Nanobody Substitutions Against a Membrane-Binding Protein

The target is a membrane-binding protein from Woeseia oceani, and the binder is a nanobody.

Target sequence: MACLLLLLTPERYSVFAISPAAEVVDISQLTINNRTGKREYGNRPFSGEARSYFANGGLARAEQYADGRRHGYLRMWHENGQPAFESSYREGRREGPTTSWWSNGNIRTRTEYLDDKPNGVAWSWYRGGQKFKRYNYDAGEPVGLQQGWRTNGKLFSNFEYRNGRTYGLRNANLCIELDDEAFVLN

Starting binder sequence: QVQLVESGGGLVQAGGSLRLSCAASGSSVSRLGVGWYRQAPGKQRELVAVILSNGATDYADSVEGRSTISSDNAKNTVYLQLSSLKPEDTAVYYCNAFYEPIDDEADVFDYWGQGTQVTVSS

Predicted starting complex, target first:
């Protein structure tokens, strides 16, 4: 009986911990050192996560830093809370997939990066989920097959880069005179 | 920040025509893809027509042959001309704008207008 008279409050469970290694700041609190190009907080190169918010209080953007350079993820959200953009950085340079999404949650783009340049395949999709473009890159330069589709799945662009030249492939037209396409100037 | 304002909706008799306008601000329509969508009550929003920044156009099957999307860069406005209107074209019509979907984080967002009602009576 007497045991129940000394109930612990929720605050005594202090199970939360302040992470001394995790520093989170508002993006507006960072400055750029014009001499080094590094992002600074408190006159020191920043390490941690910088954030910004929509007017509704939702998280809009989060960028990770190490020693004043982007390192880790860069993420953005649509105002409705759906993911909008994600990229990865190592020592200030993009690496790995960069992905974006339409506000309805459908994938929008996905591009492979290495050393700050597109390297590999780059995809894009219409808002409805249909494929739009498939491009290929080697160290930032277009290479190999490059394709584009209309919303109905019909190719409107289909060509290949070889040795710095472009070559049209069957069922592709780099010009405007596709049989069922209207081209509007002005 | 791109902003879009639709206009030109209203009540029209079956077989009639209507021109919808999407006035843009905050960026030039010459740099944007612009789409028209529609949503009837209880139905999913569907694409009607799109004009890309390079001028290429595409149309939904339901309106092909009786719709035209075009741009007027001087007025920063995209138009959707609908003709031979049918009762099933009754919907709220929305303008949507986007930059070509590339991996540039600055261009990741799409923009929507408030919509304009089109009602086609038999």
């Amino acid at each position: 009986m007497a045991c129940l008279l000394l109930l612990l409050t929720p605050e005594r469970y202090s199970v939360f911990a302040i992470s001394p290694a995790a520093e989170v700041v508002d993006i507006s609190q960072l400055t750029i050192n014009n001499r080094t190009g590094k992002r600074e907080y408190g006159n020191r190169p920043f390490s941690g996560e910088a954030r910004s918010y929509f007017a509704n209080g939702g998280l809009a953007r989060a960028e990770q830093y190490a020693d004043g350079r982007r390192h880790g993820y860069l993420r953005m959200w649509h105002e409705n809370g759906q993911p909008a953009f994600e990229s990865s950085y190592r020592e200030g340079r993009r690496e790995g997939p960069t992905t974006s999404w339409w506000s309805n949650g459908n994938i929008r783009t996905r591009t492979e990066y290495l050393d700050d340049k597109p390297n590999g395949v780059a995809w894009s999709w219409y808002r409805g989920g249909q494929k739009f473009k498939r491009y290929n890159y080697d160290a930032g330069e277009p290479v190999g097959l490059q394709q584009g589709w209309r919303t109905n799945g019909k190719l409107f662009s289909n060509f290949e880069y070889r040795n710095g030249r472009t070559y049209g492939l069957r069922n592709a037209n780099l010009c405007i005179e596709l049989d069922d396409e209207a081209f509007v100037l002005n | 920040q791109v902003q879009l304002v639709e206009s030109g909706g209203g009540l029209v008799q079956a077989g009639g025509s209507l021109r919808l306008s999407c006035a843009a601000s905050g960026s030039s329509v010459s740099r944007l893809g612009v789409g028209w969508y529609r949503q009837a009550p209880g139905k999913q929003r569907e694409l009607v027509a799109v004009i890309l920044s390079n001028g290429a156009t595409d149309y939904a099957d339901s309106v092909e042959g009786r719709s035209t999307i075009s741009s007027d860069n001087a007025k920063n406005t995209v138009y959707l001309q609908l003709s031979s209107l049918k009762p099933e074209d009754t919907a709220v019509y929305y303008c949507n704008a986007f930059y070509e979907p590339i991996d540039d984080e600055a261009d990741v967002f799409d923009y929507w207008g408030q919509g304009t009602q089109v009602t086609v009576s038999s």

Every structure and every judgement about binding here is computed, not measured in an experiment. Residues are numbered sequentially along each chain.

1. N54P + V108L, made on the starting design, is predicted to leave a much weaker binder. N54 lies in CDR2 and has no steady contact with the target. V108, in CDR3, packs against the target's A84, F85 and S100. The model settles on no reliable placement for the variant, so its new contacts cannot be read. Leucine is larger than valine and may not fit the same space, but the pair does not show which substitution does the harm. The starting design remains the running best.

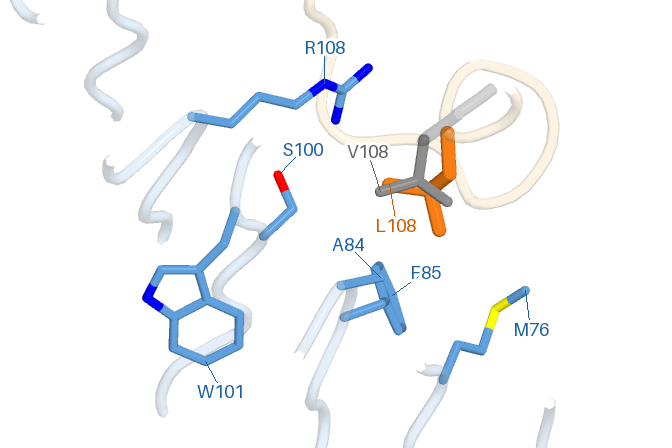
Close-up of V108L, with the old side chain in gray, the new one in orange and the target's M76, A84, F85, S100, W101 and R108 in blue. Dashes in these pictures mark polar contacts in a single prediction; the text goes by what most predictions agree on, which may be fewer bonds.

2. The predicted verdict on Y99F + V108L + D110L is sharply reduced binding. All three residues sit in CDR3. In the running best, Y99 makes only light contact with the target's R108, V108 packs on A84, F85 and S100, and D110 packs on W102, hydrogen-bonds to S103 and forms a salt bridge with R127. The variant again has no dependable pose. Leucine at 110 has no charge to offer R127, a plausible part of the loss, though the three effects cannot be separated. The starting design still stands.

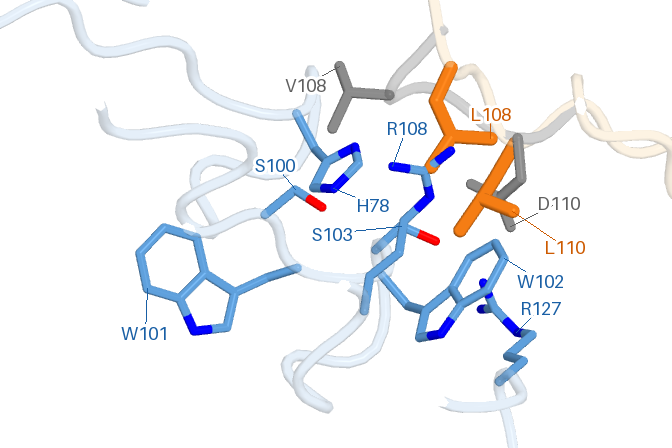
Close-up of V108L and D110L, with the variant laid onto the earlier design's pose and the target's H78, S100, W101, W102, S103, R108 and R127 drawn.

3. Basically, I102V is predicted to push binding upward. I102, in CDR3, only grazes the target's R108 and T109. As valine, the residue forms a backbone hydrogen bond to R108. Valine is slightly smaller than isoleucine, which may let the loop settle closer to the target, although one new bond is a thin explanation. I102V is carried forward, and this candidate becomes the running best.

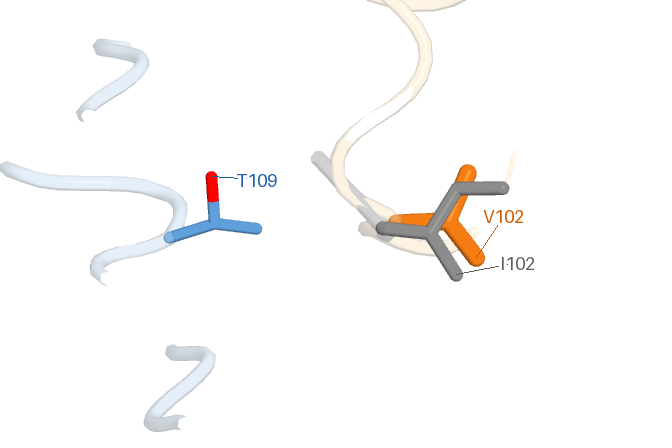
Close-up of I102V, with the target's T109 drawn.

4. P101F is predicted to leave an equally good binder. P101, in CDR3, packs on the target's W102, R108, S124 and F132; phenylalanine packs on K133 and Y135 instead. Elsewhere, Y99 and V108 gain backbone hydrogen bonds to R108 and V102 packs on that arginine, while V102 loses its own backbone bond to it, L52 loses Y126 and D103 loses its packing on T111. The exchange seems roughly balanced. P101F is not carried forward.

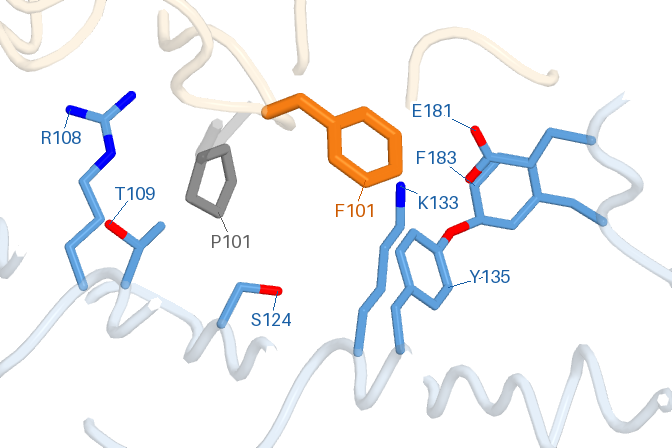
Close-up of P101F, with the target's R108, T109, S124, K133, Y135, E181 and F183 drawn.

5. The predicted verdict on E105G + D110N is sharply reduced binding. Both residues are in CDR3. E105 forms a salt bridge with the target's R61 and packs on M76 and F85, while D110 forms a salt bridge with R127. No trustworthy pose emerges for the variant. Neither glycine nor asparagine carries a charge, so both salt bridges should be lost, but this pair cannot say how much each one matters. The running best is unchanged.

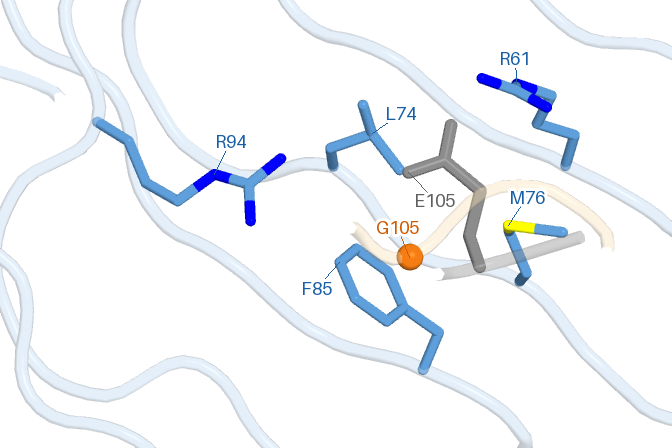
Close-up of E105G, with the target's R61, L74, M76, F85 and R94 drawn.

6. Basically, D110N is predicted to push binding sharply downward. This candidate tests position 110 by itself. Asparagine is close to aspartate in size but neutral, so it cannot maintain the salt bridge with the target's R127. That loss is the likely reason for the fall, although the variant's pose is too uncertain to inspect. One substitution is thus enough for a large predicted drop, and the part played by E105G in the previous candidate stays unknown. D110 is retained.

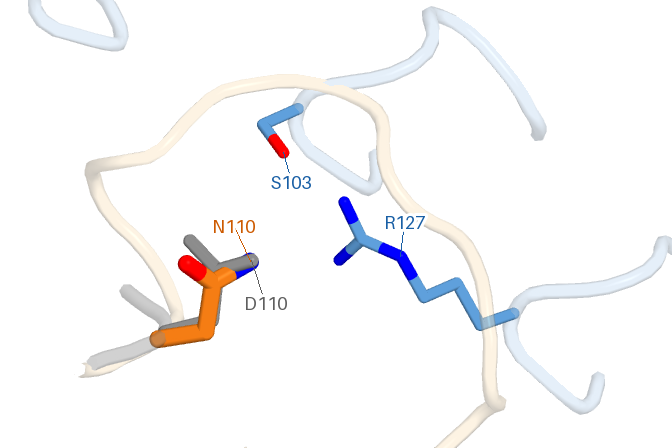
Close-up of D110N, with the variant laid onto the earlier design's pose and the target's S103 and R127 drawn.

7. V108A is predicted to leave a much weaker binder. In the running best, V108 packs on the target's F85. Alanine is smaller and can cover less of that ring, which may cost useful contact, but the model offers no firm pose in which to check this. Here the substitution stands alone, so the predicted loss belongs to it, at least in this version of the binder. V108 is retained.

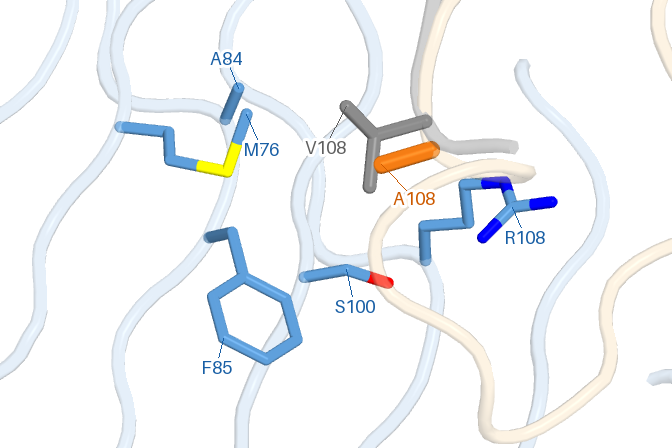
Close-up of V108A, with the target's M76, A84, F85, S100 and R108 drawn.

8. The predicted verdict on A56Q is unchanged binding. A56, in CDR2, has no steady contact with the target. Glutamine's longer, polar side chain reaches T151 and hydrogen-bonds to it. A single polar contact may add little if water can satisfy the same groups when the two proteins are apart. A56Q is not carried forward.

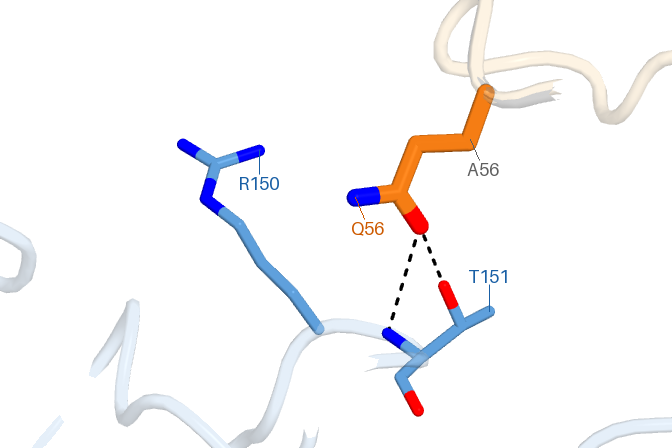
Close-up of A56Q, with the old binder laid onto the new pose and the target's R150 and T151 drawn.

9. Basically, S53R + D103W + D110E is predicted to push binding nowhere. R53, in CDR2, finds no steady contact, just like S53. In CDR3, D103 hydrogen-bonds to the target's T111 and Y113; W103 spreads over T111, A122, W123, K133, Y135 and Y137. E110 keeps the salt bridge with R127 and adds hydrogen bonds at S103. Against this, L52 loses Y126, E100 loses its packing on F132 and V102 loses its backbone bond to R108. These losses may offset the broad aromatic contact. The running best stays in place.

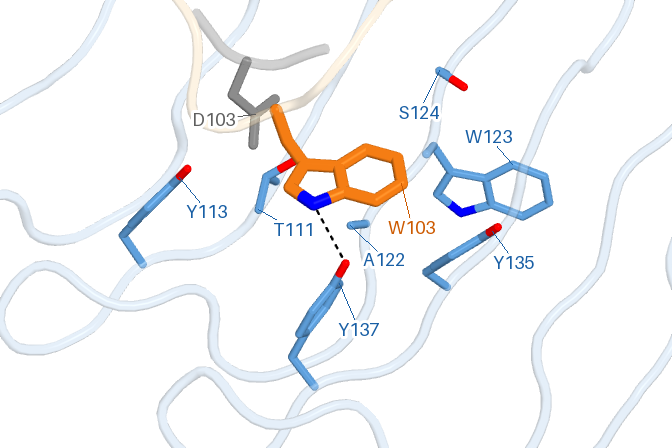
Close-up of D103W, with the target's T111, Y113, A122, W123, S124, Y135 and Y137 drawn.

10. N54D + D103W is predicted to leave a stronger binder. D54 makes no steady contact. W103 replaces the hydrogen bonds of D103 with packing on the target's T111, Y113, P118, Y135 and Y137, plus a hydrogen bond to Y137. The pose shifts, and E105 loses its salt bridge with R61 and its packing on M76. A large aromatic side chain suits a patch rich in tyrosine, which may outweigh those losses, but the pair does not isolate tryptophan's share. Both substitutions are carried forward in the new running best.

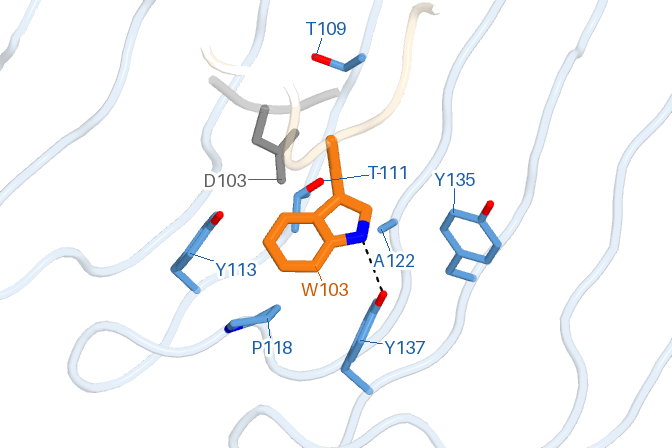
Close-up of D103W, with the target's T109, T111, Y113, P118, A122, Y135 and Y137 drawn.

11. The predicted verdict on Y99V + P101I + V108A is improved binding. V99 keeps the backbone hydrogen bond that Y99 makes to the target's R108. I101 gives up the packing of P101 on W102, R108, S124 and F132 and only brushes K133 and Y135. A108 keeps F85, loses A84 and S100, and gains a backbone bond to R108. The pose shifts again: Y37, in the framework, now packs on R127, and D58 hydrogen-bonds to the backbone of N152. V108A alone looked harmful earlier, so its effect probably depends on its surroundings; the contacts do not explain the gain clearly. All three substitutions are carried forward in the new running best.

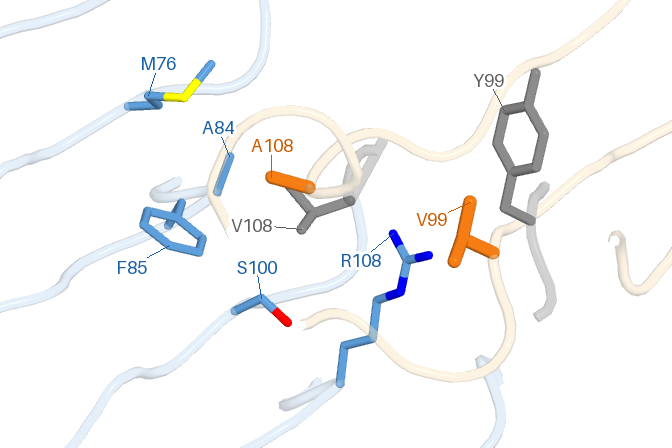
Close-up of V108A and Y99V, with the target's M76, A84, F85, S100 and R108 drawn.

12. Basically, L52M + F109E is predicted to push binding sharply downward. M52, in CDR2, packs on the target's Y126 and F132 just as L52 does. F109, in CDR3, packs on M76, W77, H78 and A84, whereas E109 holds nothing steadily. A charged side chain is a poor match for this largely hydrophobic patch. The contacts therefore point towards F109E, though the two were not tested apart. D110 also exchanges its salt bridge with R127 for one with R108. Neither substitution is kept.

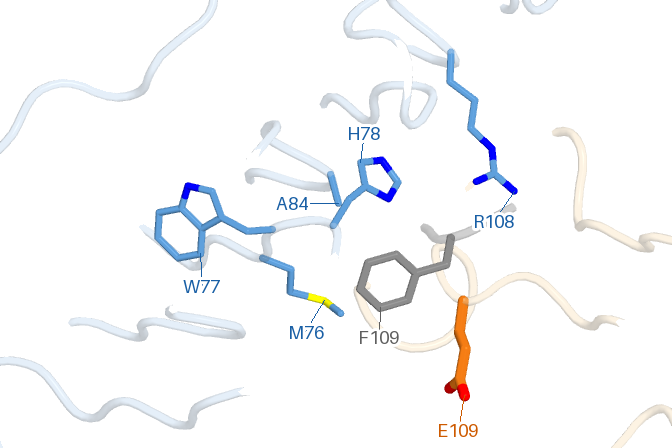
Close-up of F109E, with the target's M76, W77, H78, A84 and R108 drawn.

13. D104L is predicted to leave a weaker binder. D104, in CDR3, lightly touches the target's F85 and R94, and so does L104. Leucine does remove a negative charge near R94, which may account for some of the loss. Farther away, D58 loses its hydrogen bond to the backbone of N152 and F109 loses its packing on W77. D104 is retained.

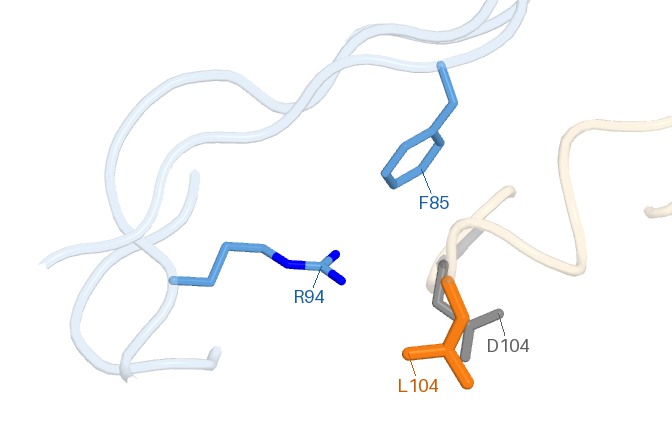
Close-up of D104L, with the target's F85 and R94 drawn.

14. The predicted verdict on F98Y + D110E is unchanged binding. Both residues are in CDR3. Y98 packs on the target's W102 as F98 does. E110 preserves the salt bridge with R127 and the packing on W102, and adds hydrogen bonds at S103. D54 gains a salt bridge with R150, but E100 loses both its salt bridge with K133 and its packing on F132. The gains and losses may cancel. The running best stays as it is.

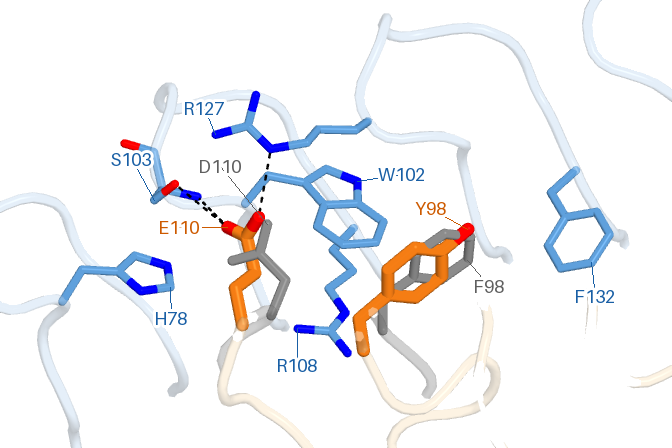
Close-up of D110E and F98Y, with the target's H78, W102, S103, R108, R127 and F132 drawn.

15. Basically, L52Y + I101L + D110E is predicted to push binding sharply downward. Y52 keeps the target's Y126, loses F132 and hydrogen-bonds to the backbone of R127. L101 makes only light contacts, much like I101. E110 holds its salt bridge with R127 but no longer packs on W102, and D58 loses T151 altogether. Tyrosine is bulkier than leucine and may disturb the CDR2 contacts, but the contacts do not fully explain so large a drop, and no single substitution can be blamed. None is kept.

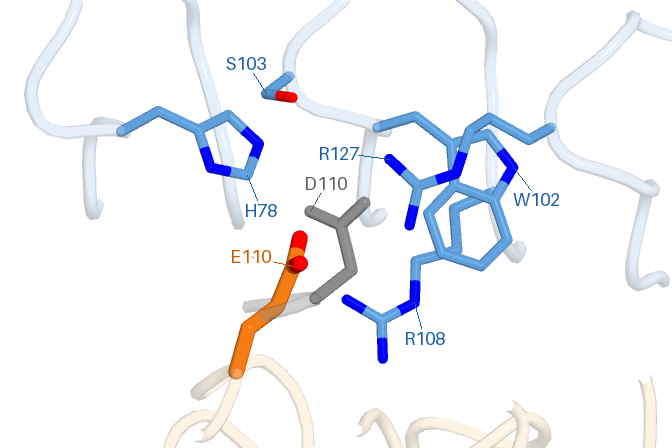
Close-up of D110E, with the target's H78, W102, S103, R108 and R127 drawn.

16. L52F + V99Y + D110E is predicted to leave a weaker binder. F52 packs on the target's Y126 but loses F132. Y99 keeps the backbone hydrogen bond to R108, and E110 keeps R127 while adding hydrogen bonds at S103. Meanwhile F109 loses W77 and H78, and D58 loses its bond to the backbone of N152. Reduced aromatic and hydrophobic packing may explain the result, with the responsible substitution unresolved. The running best is unchanged.

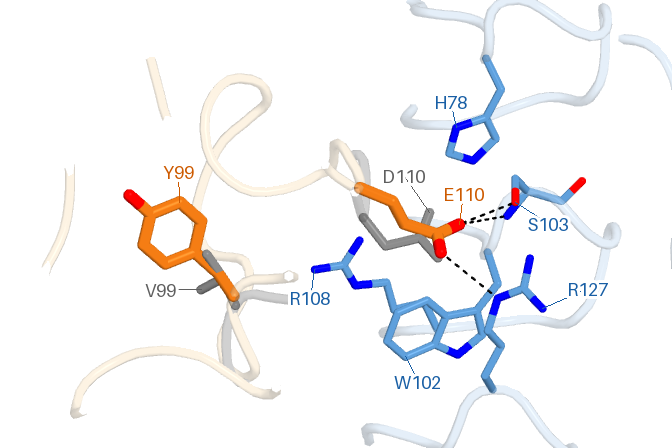
Close-up of D110E and V99Y, with the target's H78, W102, S103, R108 and R127 drawn.

17. The predicted verdict on L52F + W103T + D110E is reduced binding. F52 retains both Y126 and F132 on the target. W103 packs on P118 and Y137 and makes backbone hydrogen bonds to R94 and Y113; T103 keeps only the bond to R94. D104 gains a salt bridge with R94, while F109 again loses W77 and H78. Threonine is too small to replace tryptophan's broad surface, a likely contributor among three joint substitutions. None is carried forward.

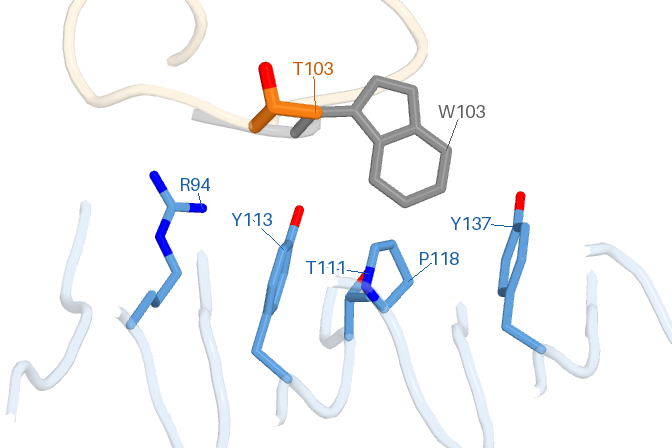
Close-up of W103T, with the target's R94, T111, Y113, P118 and Y137 drawn.

The overall best is candidate 11, which carries N54D, Y99V, P101I, I102V, D103W and V108A. It is predicted to bind far better than the starting design, with moderate confidence in its modelled interface.

Final binder sequence: QVQLVESGGGLVQAGGSLRLSCAASGSSVSRLGVGWYRQAPGKQRELVAVILSDGATDYADSVEGRSTISSDNAKNTVYLQLSSLKPEDTAVYYCNAFVEIVWDEADAFDYWGQGTQVTVSS

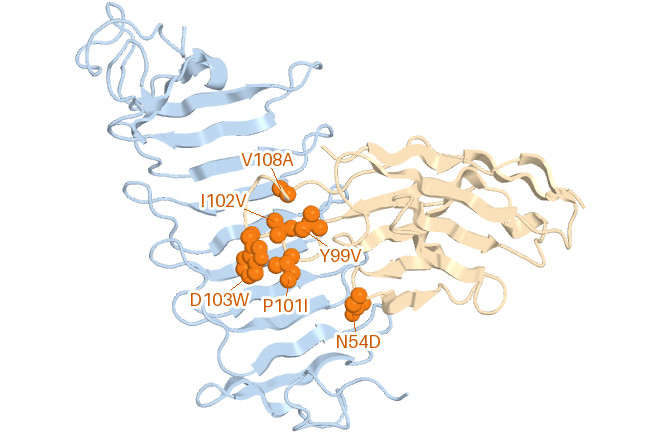
The whole final complex, with the target in pale blue, the binder in pale orange and the side chains that differ from the start shown as orange spheres.

What this target wants from a binder, as far as the predictions show, is a CDR3 that combines acidic and aromatic side chains. Position 110 needs a negative charge facing the target's R127: neutral asparagine fails alone, while glutamate keeps the salt bridge but was never tested by itself. E105 faces R61 and R70, so an acid makes sense there too, although its only replacement came together with D110N. D104 is favored over leucine.

Position 109 favors a large aromatic side chain against M76, W77, H78 and A84, and a charge there is best avoided, with the caveat that F109E was paired with L52M. Tryptophan at 103 suits the tyrosine-rich patch and appears in the best design, but its own contribution was never isolated. At 98, phenylalanine and tyrosine both keep W102.

Position 108 calls for a small side chain judged in context: leucine appears only in losing combinations, and alanine fails alone yet belongs to the best design. Valine is favored at 102. Position 99 can be valine or tyrosine without losing its backbone bond to R108, and 101 tolerates varied side chains. In CDR2, leucine at 52 is the safest choice against Y126 and F132, since methionine, tyrosine and phenylalanine occur only in weaker candidates, always with other substitutions.